Researcher: An asparagine at the end of a helix sits in the middle of this site, with both antibody chains gathered around it. The target is a heavy-metal-associated domain-containing protein from Candidatus Scalindua sp., possibly one domain of it, and the binder is an antibody Fv.

Target: MLKQKNITVEITGMSCASCAQKIESAIGNAEGVSESIVNFATRKATVTGSVSAEEIHKIIEDLSYSVVKDEALAVSEESSSPS

Starting design: VH: QVQLVQSGAEVKKPGSSVKVSCKASGGTFSAHFIGWVRQAPGQGLEWVGSVDPFDGTTNYARKFQGRVTITADKSSNIAYMELTSLRFEDTAVYYCARANRGSGGFEERLYGKNFNVWGQGTTVTVSS VL: QSALTQPPSASGSPGQSVTISCTGTYNIELGDDSVSWYQQHAGKVPKLMIFEASLRRSGVPDRFSGSKSGNTASLTVSGLQAEDEADYYCSSYDDSLRELVFGGGTKLTVL

The predicted pose of the binder on its target:
Amino acid sequence: MLKQKNITVEITGMSCASCAQKIESAIGNAEGVSESIVNFATRKATVTGSVSAEEIHKIIEDLSYSVVKDEALAVSEESSSPS
Amino acid sequence: QVQLVQSGAEVKKPGSSVKVSCKASGGTFSAHFIGWVRQAPGQGLEWVGSVDPFDGTTNYARKFQGRVTITADKSSNIAYMELTSLRFEDTAVYYCARANRGSGGFEERLYGKNFNVWGQGTTVTVSS
Amino acid sequence: QSALTQPPSASGSPGQSVTISCTGTYNIELGDDSVSWYQQHAGKVPKLMIFEASLRRSGVPDRFSGSKSGNTASLTVSGLQAEDEADYYCSSYDDSLRELVFGGGTKLTVL
């Protein structure tokens, strides 16, 4: 059984809905990503797949946005320690 | 590890039909568009059509309208492409590929614009 | 004949830069959000490299860059390496036909 992770990150620097769509597309095109949803109103990305939080952060930062560092990253299936 | 695994090679006679399957694994099937792209020997890529597995909505290249049927079965995570009235020029490798559905602004025109996962291809040979 | 025109071939020596063009013909207006570039090595499946005209897929080397000016998109491969020898395809969505269109492909040879 392949393990999937559900990762939620909070993003700063999004000024419009098209920014959210750009981030969503970039994360969704990465290898190992099954689903990517970026909500402009909540400033959160929800990512499902076998991708690491570190790679998601890098994708967001490569687009010149920032990730809120205080939020815990969660592995939803069978829980593993964050950080 | 999203994967698309296609059915095996087919040899068909002119005038017959072929149905190629594409099984998605390692991801959420209904979160993506599935597109079909073919490549004749020594030729480039040609889009055939796409399906949204969420609601079954399809979009076909006009060249294939009337000869192609693309479907998706959410319960099995399998997409199908059926091409009828086969001609010699339909000899090609047929790929299925995944594109993200997206959540904003995309109405129905994002079918296949960013194919980020590809099946291994299914060779269809039309010969008498 | 594709409605997206690419040169059929391009070549360069290791370390040089090569630019491959993709121009919309007839009814295709290239939008920034609709242009993608695919790499296909001989005998392999295509691989998405660039999307939305200029965004590199995660893991694609930064020596691959995309741009668009007017109705022409460009893929530039700088610091050319032997493994860059492949076929390259652009694609775009034709809004008027509501179809995805691929360019005819460019065979890149590393000399």

Modeller: All structures and binding effects here come from computational prediction, not laboratory measurement. Numbering is sequential along each chain. That asparagine is target Asn29, contacted by heavy Asn116 and light Leu48, Phe51 and Arg57. Nearby, heavy His32 and Arg98 hydrogen-bond to the target's backbone.

Researcher: What would you expect heavy Gly102Leu to do to the strength of binding, if anything?

Modeller: The prediction is stronger binding, so this candidate becomes the template, the design that further substitutions build on. Both glycine and leucine at this CDR-H3 position only graze target Glu24, so contacts don't explain the gain. Replacing a flexible glycine may steady the loop.

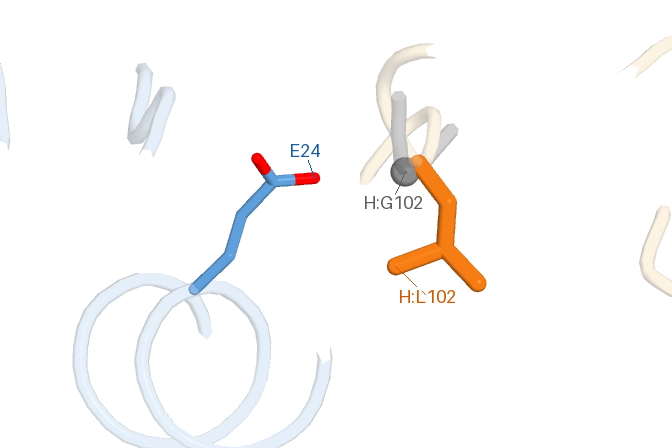
Heavy Gly102Leu beside target Glu24, with the old side chain gray, the new one orange and target residues blue. Here and below, any dashes link polar atoms that lie close in one sampled model; the text goes by what most predictions agree on, which may be fewer bonds.

Researcher: How would heavy His32Asn/Ser103Asn with light Arg57Ser change the interaction?

Modeller: It is predicted to weaken it greatly. In the template, heavy His32 and light Arg57 hydrogen-bond to the backbone of target Ser34 and Asn29 respectively, and heavy Ser103 bonds to target Glu24. The candidate cannot be placed reliably. Disturbing three polar contacts may be too much, but no single substitution can be blamed.

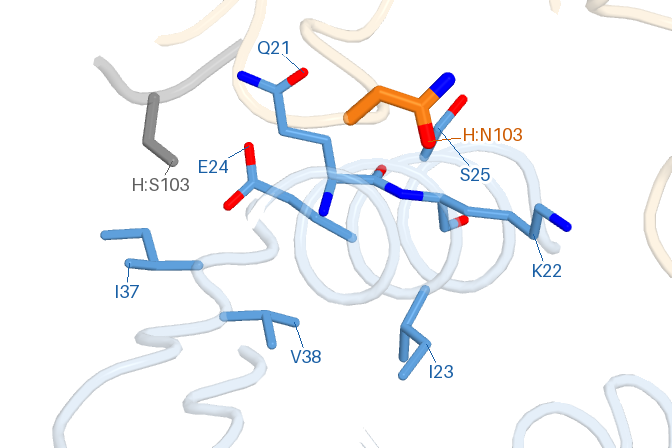
Heavy Ser103Asn, laid onto the earlier design's pose, near target Gln21, Glu24 and Ile37.

Researcher: Can heavy Arg98Met be regarded as beneficial for engaging the target?

Modeller: No, it is modelled as severely detrimental. The arginine, at the base of CDR-H3, hydrogen-bonds to the backbone of target Val33, and with methionine no dependable binding mode emerges. Methionine is long but has neither charge nor a side-chain donor, which suggests that arginine's polar tip matters.

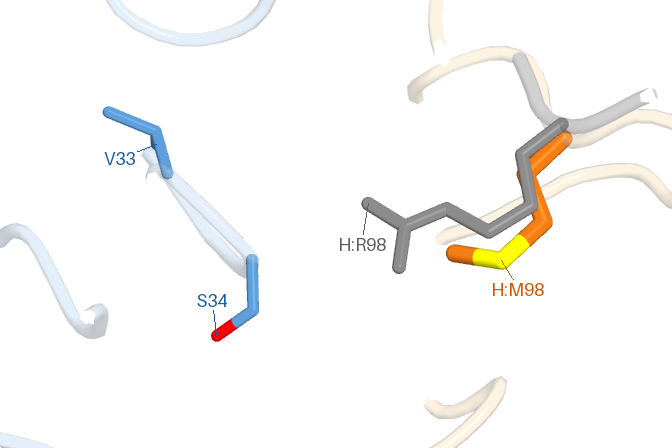
Heavy Arg98Met beside target Val33 and Ser34.

Researcher: Any binding penalty from heavy Gly26Tyr/Asn100Asp?

Modeller: Yes, a large predicted penalty. Heavy Gly26 in CDR-H1 brushes target Gln4 and Ser34, while heavy Asn100 in CDR-H3 rests against target Gly28 and bonds to its backbone. The candidate's placement is uncertain. Tyrosine may be too bulky, or aspartate may fail because it cannot donate a hydrogen bond as asparagine does.

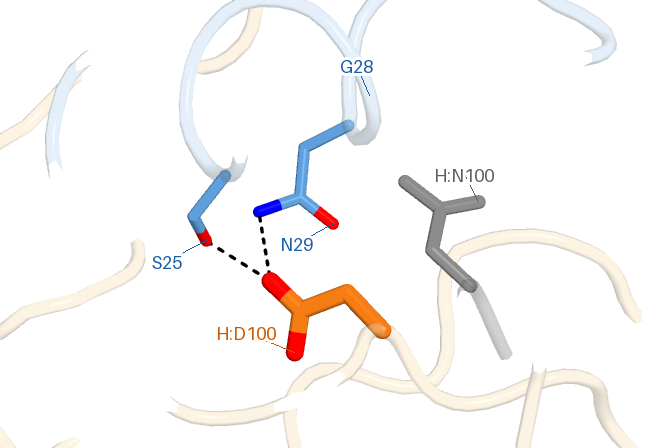
Heavy Asn100Asp with target Ser25, Gly28 and Asn29.

Researcher: What do you expect from heavy Gly27Thr/Ala31Arg?

Modeller: I expect stronger binding, and both CDR-H1 substitutions enter the template. Heavy Gly27 hardly reaches target Ser34, whereas threonine hydrogen-bonds to it. Heavy Ala31 simply lies against target Glu35, whereas arginine forms salt bridges with target Glu24 and Glu35 and also leans on target Ile37. A long, positive side chain seems suited to this acidic patch, though either substitution could supply the gain.

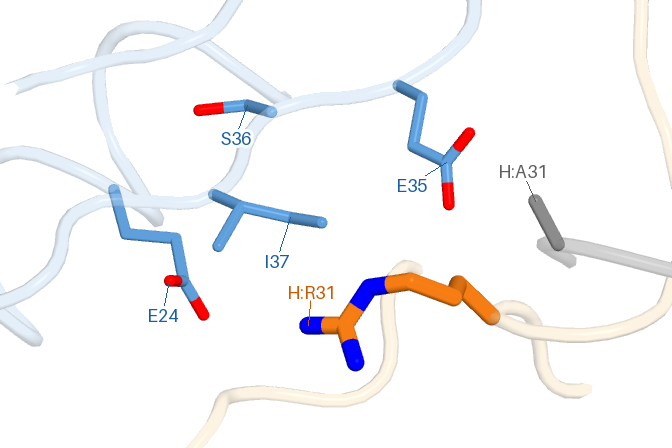
Heavy Ala31Arg with target Glu24, Glu35 and Ile37.

Researcher: How would heavy Gly26Ser/His32Tyr/Asn116Tyr change the interaction?

Modeller: It would weaken it sharply, by prediction. Heavy Gly26 now bonds through its backbone to target Gln4 and Ser34, heavy His32 holds the backbone of target Ser34, and heavy Asn116 bonds to target Gly28 and Asn29. No trustworthy complex emerges for the candidate. The two tyrosines may crowd these close polar contacts.

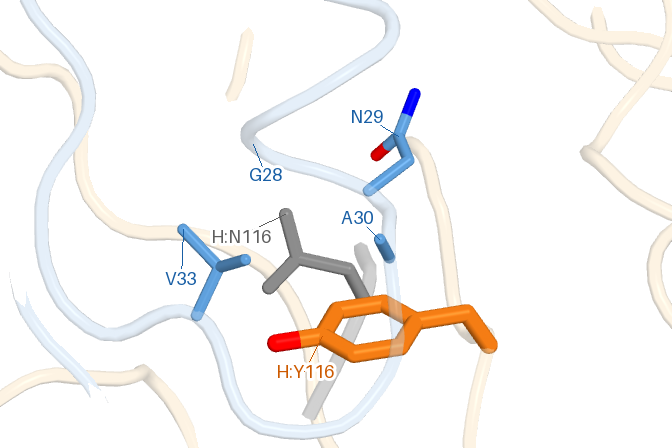
Heavy Asn116Tyr among target Gly28, Asn29, Ala30 and Val33.

Researcher: Can heavy Asn114Pro with light Leu55Ile be considered beneficial?

Modeller: Yes, the pair is predicted to help and is carried forward. Heavy position 114 only skims target Asn29 before and after, and light position 55 stays against target Lys22. Elsewhere, heavy Leu102 settles onto target Glu24, while light Arg57 loses its packing against target Asn29. These shifts explain little; perhaps proline stiffens CDR-H3 in a useful shape.

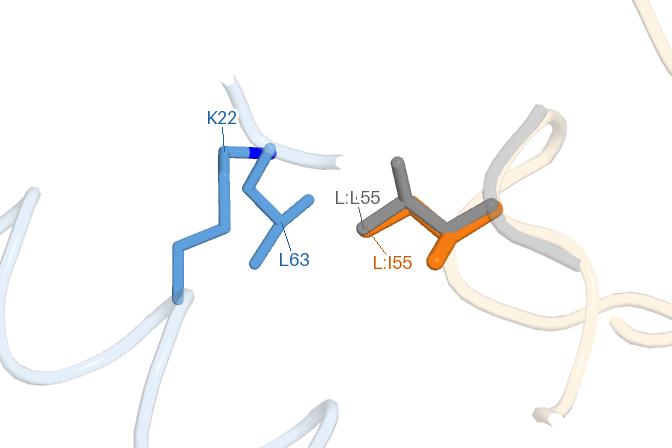
Light Leu55Ile beside target Lys22 and Leu63.

Researcher: Any penalty from heavy Asn100Arg with light Glu52Thr?

Modeller: Yes, a steep one in the prediction. Heavy position 100 trades its hydrogen bond to the backbone of target Gly28 for one to that of target Ser36. Light position 52 loses its bond to target Ser25, and heavy Leu102 loses its packing on target Glu24. The longer arginine may displace the loop, although its effect isn't isolated.

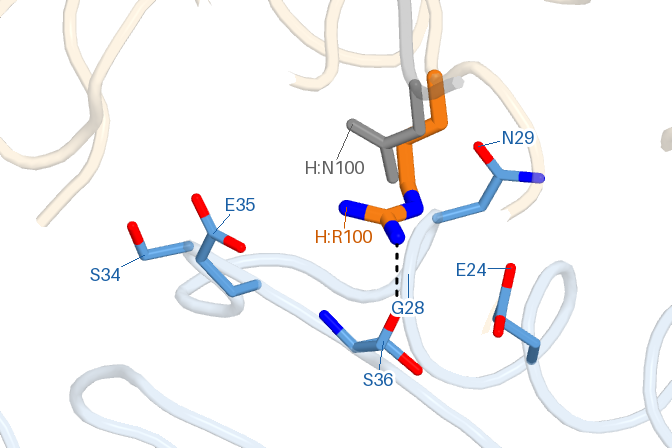
Heavy Asn100Arg near target Gly28, Asn29 and Ser36.

Researcher: What should heavy Ser103Leu/Gly105Arg with light Arg57Leu do to binding?

Modeller: The expected result is much weaker binding. In the template, heavy Ser103 bonds to target Glu24, heavy Gly105 grazes target Gln21, and light Arg57 bonds to the backbone of target Asn29 while lying against target Glu31. The candidate finds no convincing position. Neither leucine side chain can hydrogen-bond, which is one plausible cause.

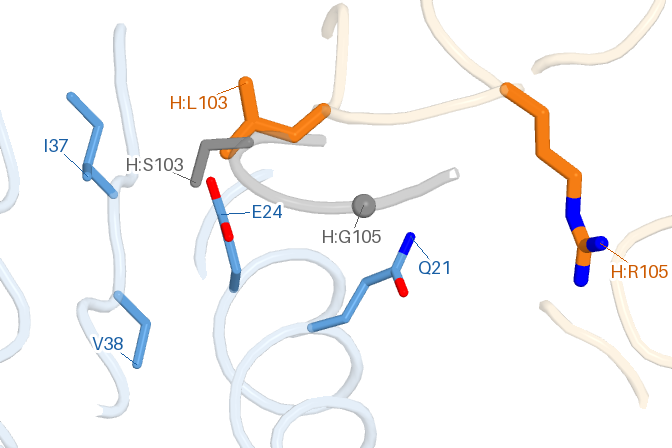
Heavy Ser103Leu/Gly105Arg with target Gln21, Glu24, Ile37 and Val38.

Researcher: How would heavy Gly104Pro with light Phe51Trp alter the interaction?

Modeller: It would weaken it, as modelled. At this light framework position, tryptophan covers target Ser25, Ala26 and Asn29 just as phenylalanine does, while proline loses glycine's faint contact with target Gln21. Elsewhere, heavy Arg31 leaves target Ile37, and target Ser25 loses its packing with heavy Leu102 and its bond to light Glu52. Either the larger ring or the constrained backbone may push neighbours aside.

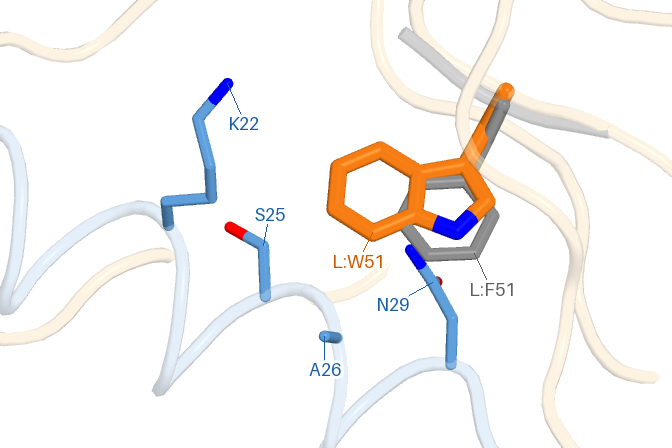
Light Phe51Trp against target Ser25, Ala26 and Asn29.

Researcher: Is heavy Gly105Ser with light Ser58Val beneficial for engagement?

Modeller: No, it is computed to be highly detrimental. Light Ser58 in CDR-L2 hydrogen-bonds to target Glu55 and touches target Ile59; valine keeps only the latter contact. Heavy position 105 loses its marginal contact with target Gln21, and heavy Leu102 stops packing against target Glu24. Removing a hydroxyl beside a carboxylate could be costly, but the heavy substitution may contribute.

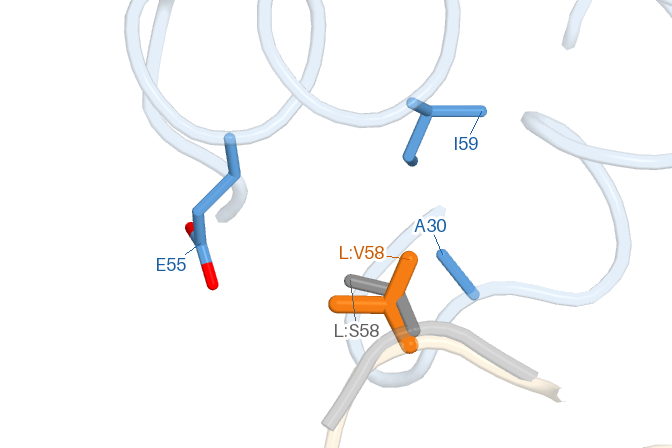
Light Ser58Val with target Ala30, Glu55 and Ile59.

Researcher: Any binding penalty from heavy Leu102Phe?

Modeller: Yes, a penalty is predicted. Both side chains lie against target Glu24 and Ser25, so the contacts leave it unexplained. Since leucine also outperforms glycine, this spot on the helix may prefer moderate aliphatic bulk to a rigid ring or no side chain.

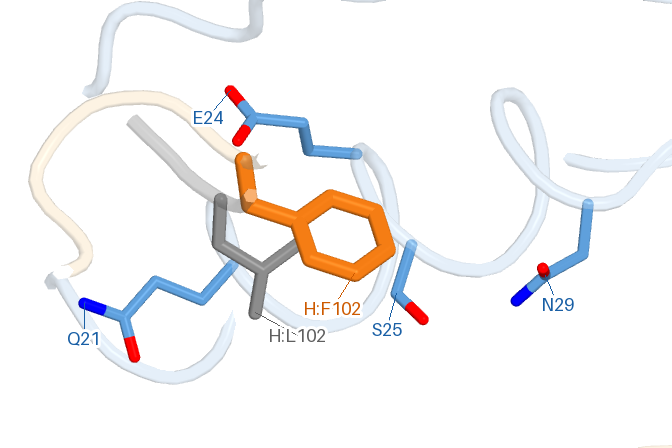
Heavy Leu102Phe near target Gln21, Glu24 and Ser25.

Researcher: What would you expect heavy Arg101Trp to do, if anything?

Modeller: I would expect weaker binding. Either residue makes only glancing contact with target Glu24, so no lost bond accounts for it. Arginine's charge may help near this acidic surface, or tryptophan may disturb CDR-H3.

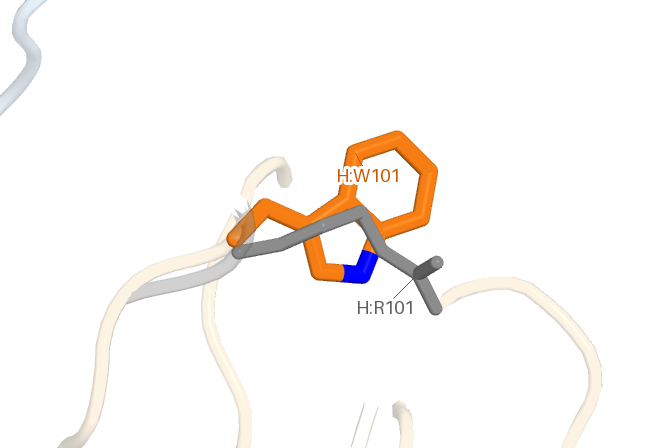
Heavy Arg101Trp, with no target residue close enough to be drawn.

Researcher: How would heavy Gly105Ala/Lys113Gln with light Gly31Asp change the interaction?

Modeller: It is predicted to strengthen it, and all three join the template. Heavy Lys113 has no stable target contact, but glutamine hydrogen-bonds to target Ser25, which loses its bond to light Glu52. Heavy position 105 still just brushes target Gln21, and light position 31 stays off the interface. Meanwhile, heavy Asn100 moves its bond from target Gly28 to Asn29, heavy Gly26 gains a backbone bond to target Ser34, and heavy Leu102 reaches target Gln21. Glutamine is a tempting explanation, but the gain belongs to the group.

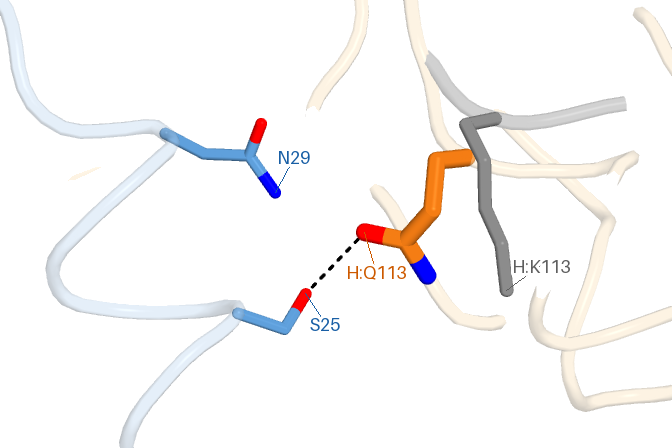
Heavy Lys113Gln beside target Ser25 and Asn29.

Researcher: Can heavy Arg101Thr/Pro114Val with light Arg57Asn be regarded as beneficial?

Modeller: No, the predicted harm is large. In the template, heavy Arg101 skims target Glu24, heavy Pro114 now rests on target Asn29, and light Arg57 contacts target Asn29 and Glu31. The candidate's binding mode is unresolved. Asparagine may fall short of arginine's reach, and losing proline may loosen CDR-H3.

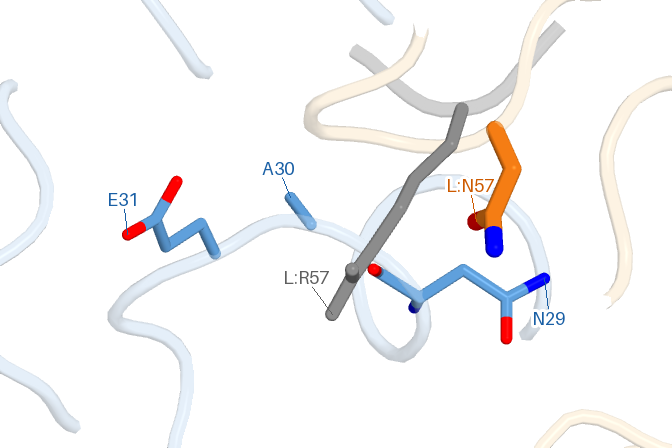
Light Arg57Asn with target Asn29, Ala30 and Glu31.

Researcher: Any penalty from heavy Thr27Gly/Arg109Lys with light Arg98Gly?

Modeller: Essentially none is predicted, and no bonus either, so the template stays. Heavy position 27 gives up its bonds to target Ser34, as do heavy Gly26 and Arg98. In return, heavy Lys109 keeps arginine's packing on target Gln21 and adds a hydrogen bond, while heavy Arg31, heavy Asn100 and light Glu52 regain polar contacts with target Glu24, Gly28 and Ser25 respectively. Light position 98 has no lasting contact either way. The gains and losses may cancel.

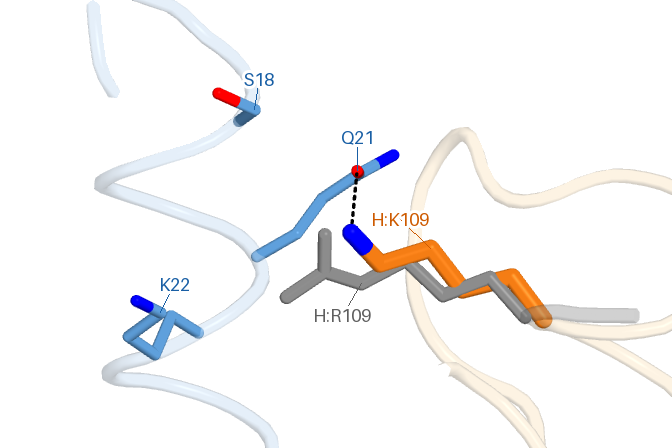
Heavy Arg109Lys near target Ser18, Gln21 and Lys22.

Researcher: What should heavy Ser103Phe with light Glu52Thr do to binding strength?

Modeller: Weaken it, according to the prediction. Heavy Phe103 keeps the backbone bonds to target Gln21 and Glu24 but lacks serine's side-chain bond to that glutamate. Light position 52 loses faint contacts with target Lys22 and Ser25. Heavy Asn100 regains its bond to target Gly28, apparently without compensating. The missing serine hydroxyl is a plausible cause, though the light substitution cannot be excluded.

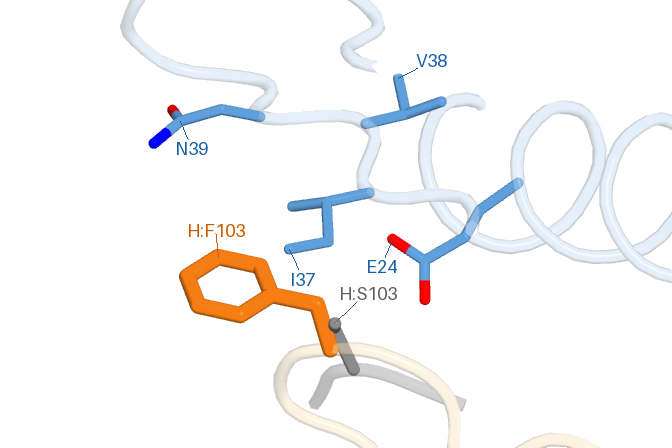
Heavy Ser103Phe with target Glu24, Ile37, Val38 and Asn39.

Researcher: Which design comes out best overall?

Modeller: The one carrying heavy Gly27Thr/Ala31Arg/Gly102Leu/Gly105Ala/Lys113Gln/Asn114Pro and light Gly31Asp/Leu55Ile. It is predicted to bind far better than the start, with a confidently modelled interface.

Final design: VH: QVQLVQSGAEVKKPGSSVKVSCKASGTTFSRHFIGWVRQAPGQGLEWVGSVDPFDGTTNYARKFQGRVTITADKSSNIAYMELTSLRFEDTAVYYCARANRLSGAFEERLYGQPFNVWGQGTTVTVSS VL: QSALTQPPSASGSPGQSVTISCTGTYNIELDDDSVSWYQQHAGKVPKLMIFEASIRRSGVPDRFSGSKSGNTASLTVSGLQAEDEADYYCSSYDDSLRELVFGGGTKLTVL

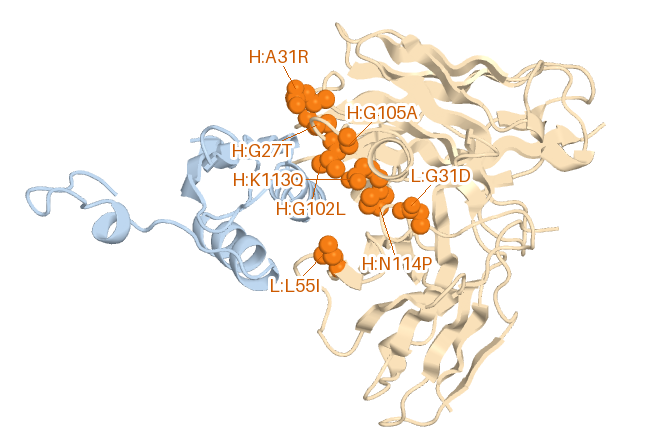
The whole final complex, with the target pale blue, the binder pale orange and side chains that differ from the start as orange spheres.

Researcher: What does this target want from a binder?

Modeller: The predictions favor hydrogen-bond partners for its exposed backbone between target Gly28 and Ser34. Heavy Arg98 has the clearest support, from a single substitution. Heavy His32, heavy Asn116 and light Arg57 appear to serve the same role, though they are only changed in groups. Around target Asn29, the favored arrangement combines amides at heavy positions 100 and 116 with packing from heavy Pro114 and light Leu48 and Phe51.

Along the helix, they favor leucine at heavy position 102, a small hydroxyl at heavy 103 for target Glu24 and, more tentatively, glutamine at heavy 113 for target Ser25. At the edges, heavy Arg31 suits target Glu35 and Ile37, although its salt bridges are absent from the final model, and light Ser58 suits target Glu55.

They disfavor aromatic replacements at heavy 101 and 102, and combinations that swap compact polar contacts for bulky or hydrophobic side chains or shorten light Arg57. The predicted gains come from building on lightly engaged positions while leaving the central hydrogen-bonding residues in place.